# Nanobody mutations against a molybdopterin synthase sulfur carrier subunit

The binding site on the *Breoghania* molybdopterin synthase sulfur carrier subunit mixes charged side chains, hydrophobic patches and exposed loop backbone. A binder must cover the nonpolar surface without stranding the polar groups beside it. All structures here are modelled, and each effect on binding comes from calculation rather than experiment.

Target: MSETNLTSPVGTRRIQLRAGLVERAAMPFLDIPVPAQASAAALRAGIAEAYPELADVLGGCLLIAGDRVLGEDETVSAGMPLALVPPMRGG

Starting nanobody: QVQLVESGGGLVQSGDSLRLSCTASGRLSDFVDVGWYRQAPGKRRELVADINSGGDTSYADSVKGRFTISRDNTKDTVYLQMNSLKPEDTAVYYCNALSLIERYMYWGKGTQVTVSS

Folding the sequences together gives this model.
Amino acid sequence: MSETNLTSPVGTRRIQLRAGLVERAAMPFLDIPVPAQASAAALRAGIAEAYPELADVLGGCLLIAGDRVLGEDETVSAGMPLALVPPMRGG
Amino acid sequence: QVQLVESGGGLVQSGDSLRLSCTASGRLSDFVDVGWYRQAPGKRRELVADINSGGDTSYADSVKGRFTISRDNTKDTVYLQMNSLKPEDTAVYYCNALSLIERYMYWGKGTQVTVSS
């Protein structure tokens, strides 16, 4: 039995949508495939790829991990709750 | 340093209404998003409703049409009007508020809501 390439572990991360994002996406959560220790930049890229309808508003949104706003290069651990918050009305 | 204090919880019967209040020790208008989570015994904390600084709201599917979030920045208070309560709404309800300046989400200590059948 031949071994296929082992890829980095890909977990599905659930991201809670807040405010107008819920209506824009027509769903309360996003489920995206990302590495277990993804950066905020990787999470934004994964969201844009999986849900193109959100891509044009992502730059204005805040990614929250636990109790903190993630910096763009910060990495999140696998068990940390995630949310995406638009600080202004969606456009 | 901001404190969030919830009030208005209690024991009610199925079908009753309650209004929860959450008062911030600072200016509520300084927060870009405020909302309510709840946690029932043995379950994960879940978002119930939120309202951002632009007035956009969201609601969990399980509470849509029954609960209404609002805020009054002149009183630094967020409200959750809960109508047609069900035993499944039994939980501790927590207020939260996101500060962009501090890059931090503040939480209240919670208020118990118990709905008997």

Numbering is sequential along each chain, without an antibody scheme. Initially, binder D33, Y37, D50 and N96 surround R18, on a target strand. CDR2 meets the target's A19–V22 stretch and P86–R89 loop. CDR3 covers target L62, I64 and V85 and pairs with the backbone of D67 and V69. All mutations are in the binder, and each variant is compared with the parent sequence, the best design up to that point.

## G54W and Y104R

This pair gives a predicted gain. In CDR2, W54 trades glycine's backbone hydrogen bond to target R89 for packing on M88, a good hydrophobic partner for an indole. In CDR3, R104 only grazes target D67 and R68, which tyrosine packed against. The new packing may explain the gain, but neither mutation is isolated. Both are carried forward.

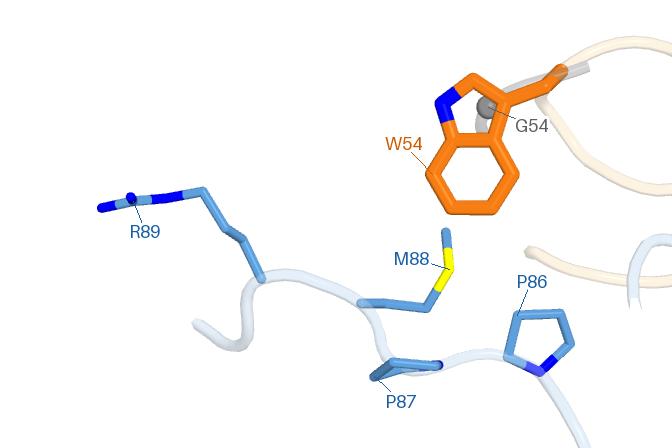
G54W beside target P86–R89, with the old side chain gray, the new one orange and the target blue. Each close-up shows one of several predicted models, with close polar atoms joined by dashes; the text goes by what most predictions agree on, which may be fewer bonds.

## N52D, W54G and R104Y

Predicted affinity decreases. The two reversions remove position 54's packing on target M88 and return tyrosine to target R68. In CDR2, D52 still touches target A19 but lacks asparagine's hydrogen bond to its backbone. The parent sequence stays.

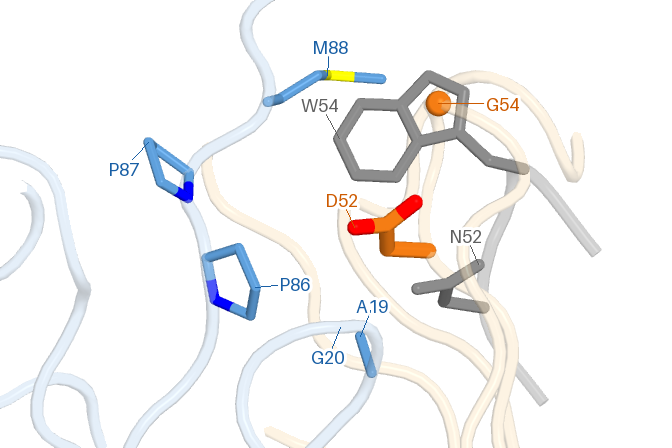
N52D and W54G near target A19, G20 and P86–M88.

## D50S, S58P and L100K

The result is a large predicted loss, with no reliable binding orientation. In CDR2, serine cannot keep D50's salt bridge to target R18, and proline constrains the backbone near target A19 and V22. In CDR3, lysine brings charge to a spot that packed on target L62 and M88. Any of these could be responsible.

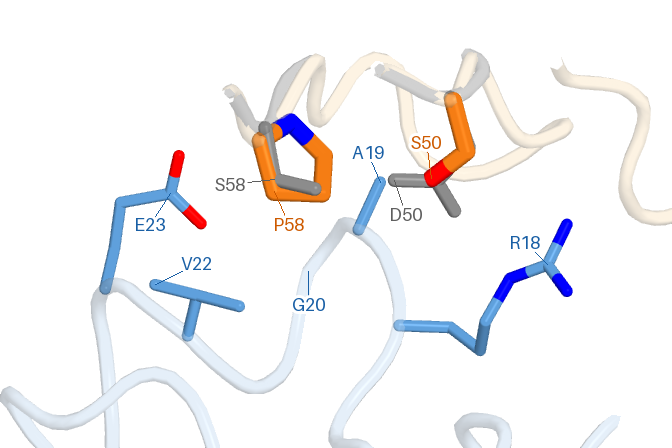
S58P and D50S overlaid on the parent's pose, near target R18–G20 and V22.

## N52D

Alone, N52D is predicted to be harmful. The hydrogen bond to the target A19 backbone disappears, as does binder L100's packing on target M88. Aspartate lacks asparagine's amide donor, which may cost more here than new contacts elsewhere repay.

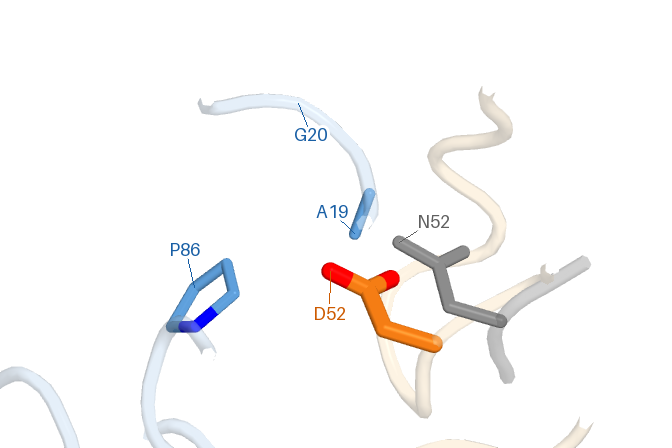
N52D beside target A19, G20 and P86.

## G35K

Predicted affinity decreases sharply, and the complex cannot be modelled with confidence. G35, in CDR1, lies at the edge of target R18. Lysine probably crowds that arginine and repels its charge.

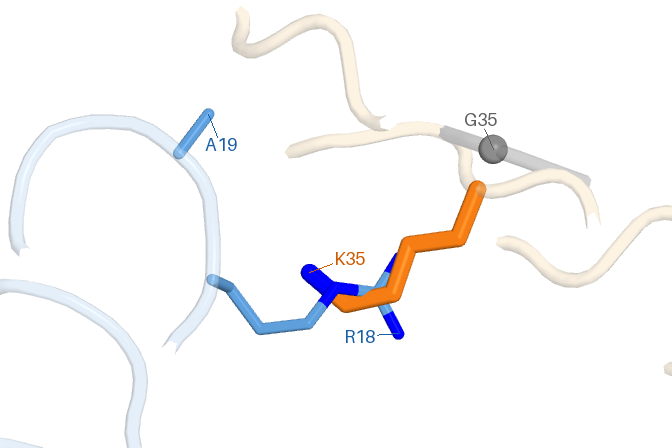
G35K overlaid on the parent's pose, near target R18 and A19.

## D33G, R104N and M105R

Together these are predicted to be very harmful, leaving no dependable model. Glycine removes the side chain with which CDR1's D33 packed on target R18 and formed a salt bridge. In CDR3, arginine puts charge where M105 touched hydrophobic target I64, while R104 had little contact to lose. The individual effects are unresolved.

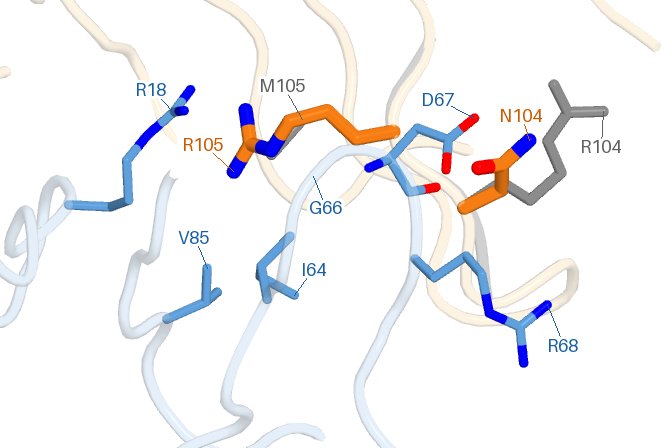
M105R and R104N overlaid on the parent's pose, near target R18, I64 and G66–R68.

## F31I, N52D and M105F

This combination yields a predicted gain. F105 keeps methionine's packing on target I64 and D67 and its backbone bond to D67, and also reaches R18. In CDR1, I31 brushes target M88, where phenylalanine made no lasting contact. D52 again lacks the bond to target A19. Since N52D alone was unfavorable, the benefit plausibly comes from the other mutations, perhaps the broad ring at 105. All three enter the parent sequence.

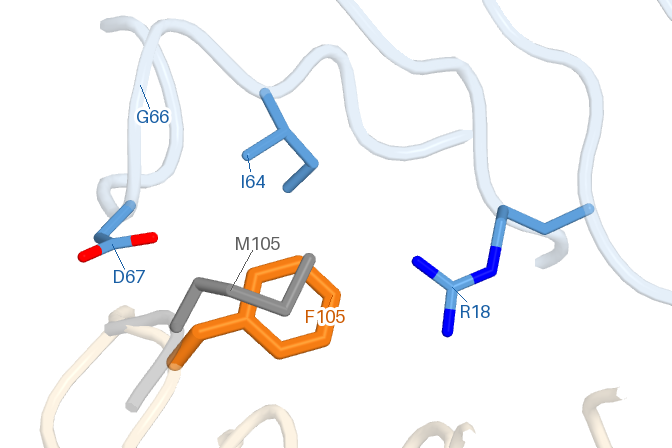
M105F among target R18, I64, G66 and D67.

## S58L

A large predicted loss follows. Leucine touches target A19 and V22 as serine did, but binder L47 loses its packing on target Q16 and R18, and binder D50 its packing on R18. The extra bulk may push this side of the nanobody away from the target strand.

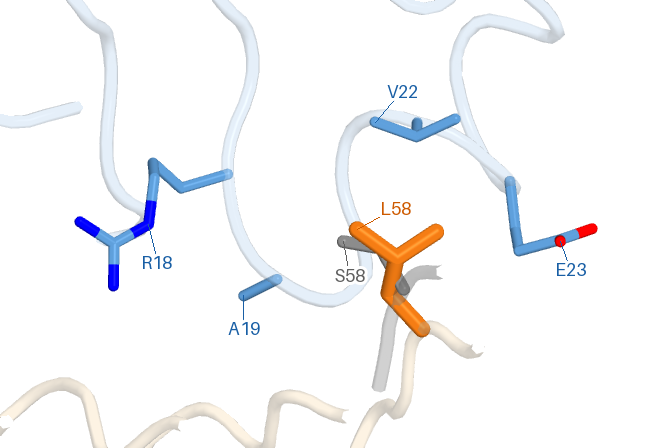
S58L near target R18, A19, V22 and E23.

## G35D, T57N and R104H

Predicted affinity decreases steeply, with no trustworthy placement of the binder. Before mutation, G35 skirted target R18, CDR2's T57 grazed A19 and G20, and R104 rested on R68. Aspartate could complement R18 in charge yet may not fit at 35, although the other mutations cloud that inference.

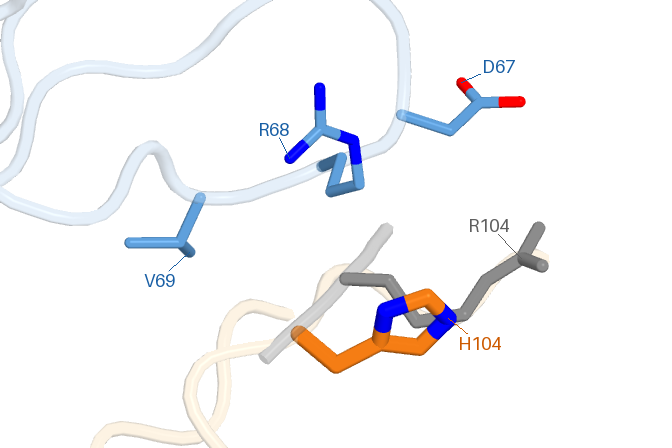
R104H beside target D67, R68 and V69.

## S29F and G35I

The pair is predicted to be strongly harmful. In CDR1, F29 gives up serine's faint contact with target M88. I35 packs on target R18, but binder Y37 loses its hydrogen bond to that residue. Along with the lysine and aspartate variants, this suggests that a side chain at 35 intrudes on the arginine's space.

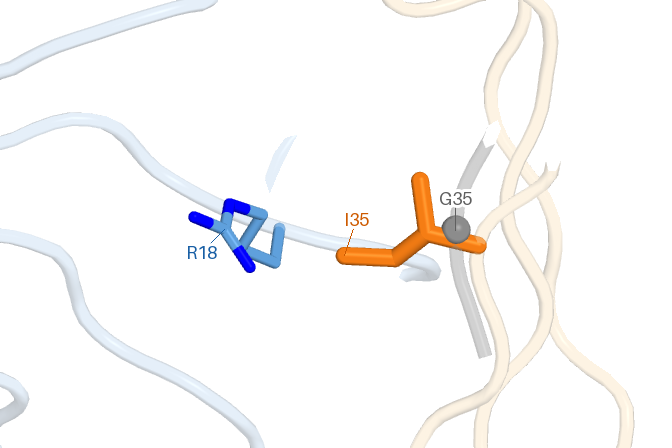
G35I beside target R18.

## V32L and D50F

These mutations bring a large predicted loss and no credible complex. Leucine enlarges a CDR1 side chain already seated against target L62 and M88. Phenylalanine can make neither D50's salt bridge to target R18 nor its side-chain hydrogen bonds, which is the likelier problem.

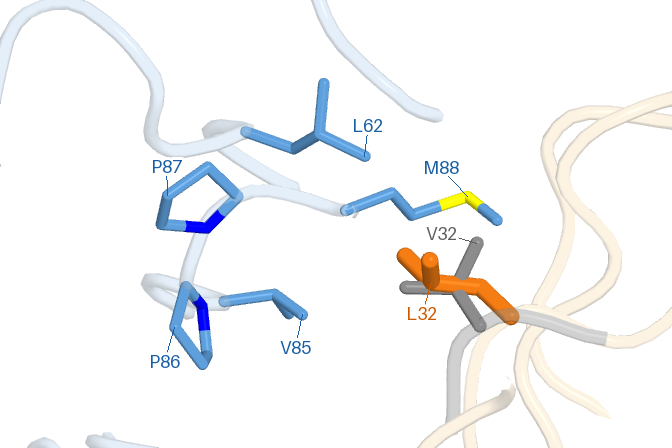
V32L overlaid on the parent's pose, near target L62 and V85–M88.

## D50I and L100D

Predicted affinity decreases greatly, and the nanobody shifts on the target. I50 touches target R18 without the salt bridge or the bond to the A19 backbone, and binder Y37 also loses its bond to R18. Position 100, now charged, moves from target M88 to P87. A new salt bridge from framework R45 to target D67 apparently cannot compensate.

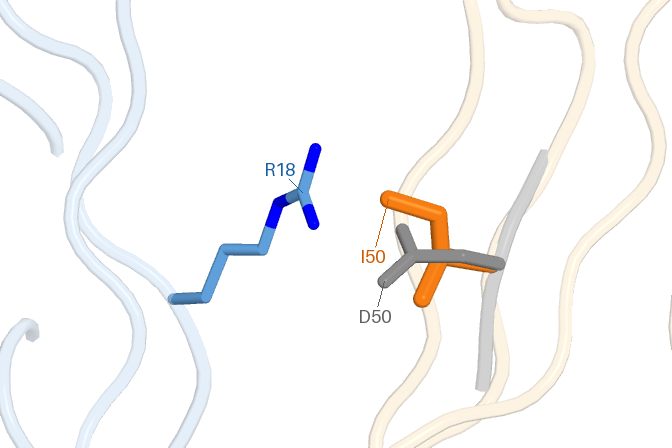
D50I beside target R18, with the old binder overlaid on the new pose.

## D33I

D33I is predicted to be helpful. It gives up a salt bridge to target R18, but isoleucine packs on both R18 and V85. Binder D52 also gains a hydrogen bond to the target G20 backbone and packing on P86. With binder D50 still countering the arginine's charge, a nonpolar neighbor may suit this spot better than a second acid. The variant becomes the parent sequence.

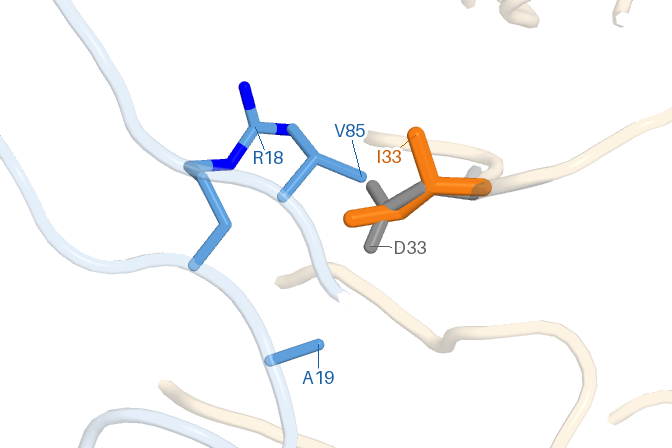
D33I beside target R18, A19 and V85.

## D50L and F105D

The predicted loss is large, and the binding orientation becomes uncertain. Leucine removes the remaining acidic partner of target R18. Aspartate replaces the ring that covered target I64 and puts negative charge near D67. Both are plausible causes.

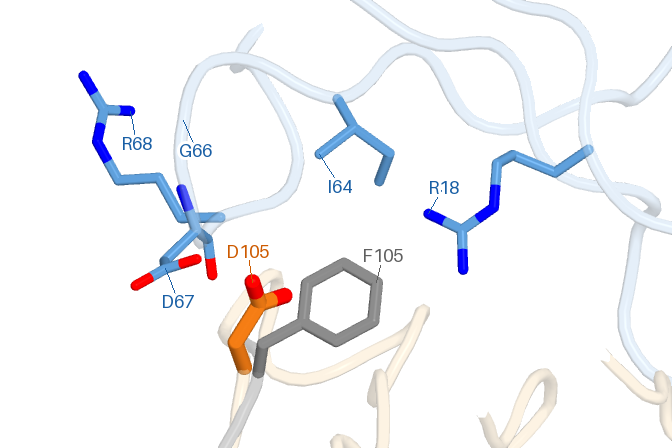
F105D overlaid on the parent's pose, near target R18, I64 and G66–R68.

## T57S and R103N

These mutations are predicted to be harmless, with essentially no change. S57 grazes target A19 and G20 as threonine did. In CDR3, N103 keeps arginine's packing and backbone hydrogen bond with target V69, a bond that needs no particular side chain. The parent sequence is retained.

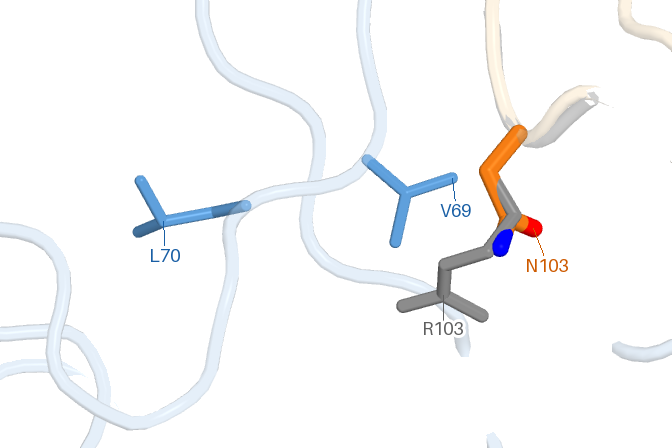
R103N beside target V69 and L70.

## D50R and S53D

Predicted affinity decreases markedly, and no convincing complex emerges. R50 would face target R18 with like charge instead of a salt bridge. In CDR2, D53 adds charge where serine packed on target M88 and bonded to the R89 backbone. Repulsion is a likely contributor, though it is not tested alone.

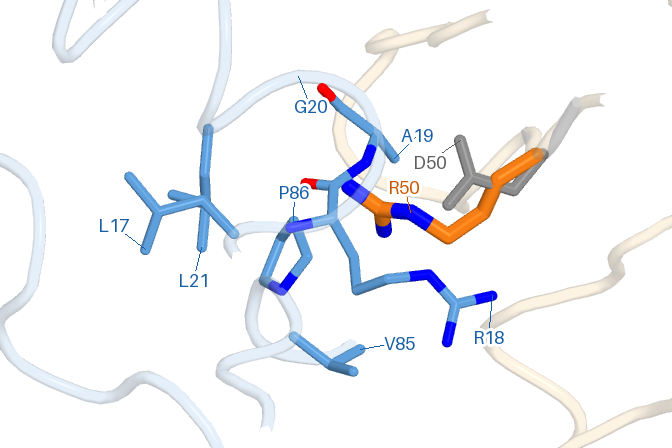
D50R overlaid on the parent's pose, near target L17–L21, V85 and P86.

## D50E

This conservative mutation gives a predicted loss. Glutamate keeps the salt bridge to target R18 and the bond to the A19 backbone. However, binder I33 and L47 stop packing on R18, and framework W107 loses its hydrogen bond to target D67. The extra methylene may upset the spacing around the arginine.

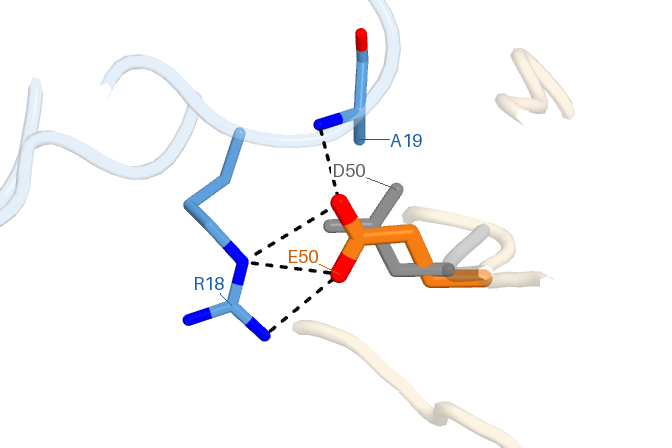
D50E beside target R18 and A19.

## D50G and F105T

The variant is predicted to be very harmful. G50 loses the salt bridge to target R18 and only skims A19. T105 keeps the backbone bond to target D67 and adds another hydrogen bond to it, but no longer covers I64. The added bond seems a poor exchange for the lost charge pairing and packing.

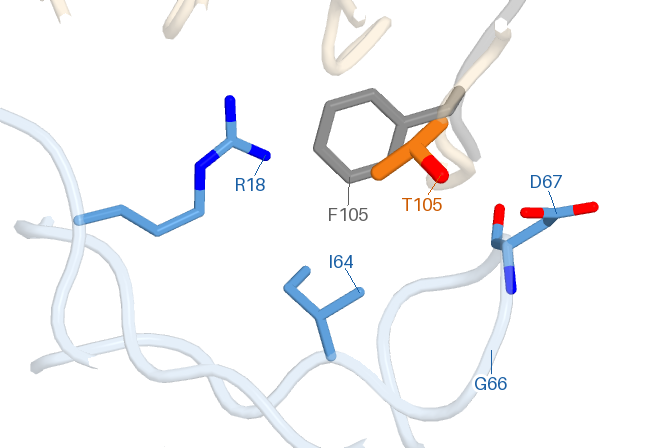
F105T among target R18, I64, G66 and D67.

## D52F and S58I

A large predicted loss results, without a dependable model. In the parent sequence, D52 bonds to the target G20 backbone and S58 to that of A19. Neither replacement has a polar side chain, and both add bulk. As with S58L, crowding is plausible.

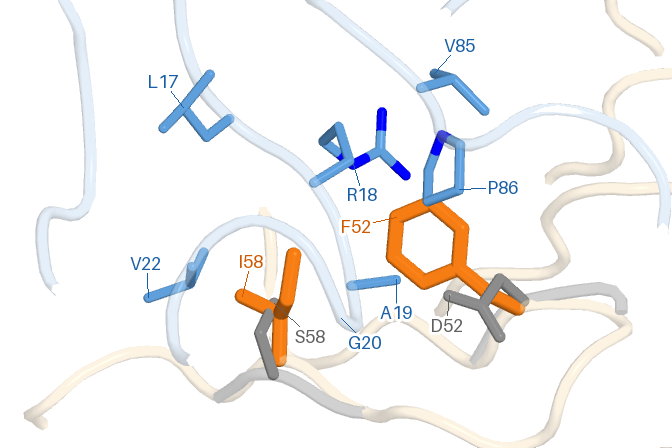
D52F and S58I overlaid on the parent's pose, near target L17–G20, V22, V85 and P86.

## The resulting design

The best design carries F31I, D33I, N52D, G54W, Y104R and M105F. Its interface is modelled with confidence, and its predicted gain over the start is large.

Final nanobody: QVQLVESGGGLVQSGDSLRLSCTASGRLSDIVIVGWYRQAPGKRRELVADIDSWGDTSYADSVKGRFTISRDNTKDTVYLQMNSLKPEDTAVYYCNALSLIERRFYWGKGTQVTVSS

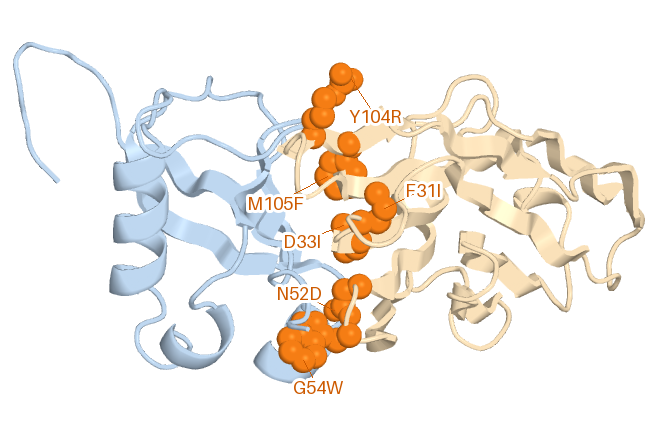
The final complex, with the target pale blue, the binder pale orange and side chains that differ from the start as orange spheres.

## What the target wants

The predictions favor a close-fitting pocket for target R18: aspartate at binder 50 for the salt bridge, Y37 for a hydrogen bond, I33 and L47 for packing, and glycine at 35 to leave room. Even glutamate at 50 is computed to bind less well.

Around that pocket, they favor nonpolar binder side chains: V32 on target L62 and M88, L100 on M88, F105 on I64, and W54 along the P87–R89 loop. Evidence for these comes from combined mutations. Small polar residues suit binder 52 and 58, beside target A19 and G20, although D52 was accepted only in combination. Binder 103 and 105 supply backbone bonds to target V69 and D67, and 57 and 103 tolerate the polar replacements tried.

The predictions argue against replacing D50, filling position 35, enlarging S58 or, less certainly, placing charge at 100 or 105.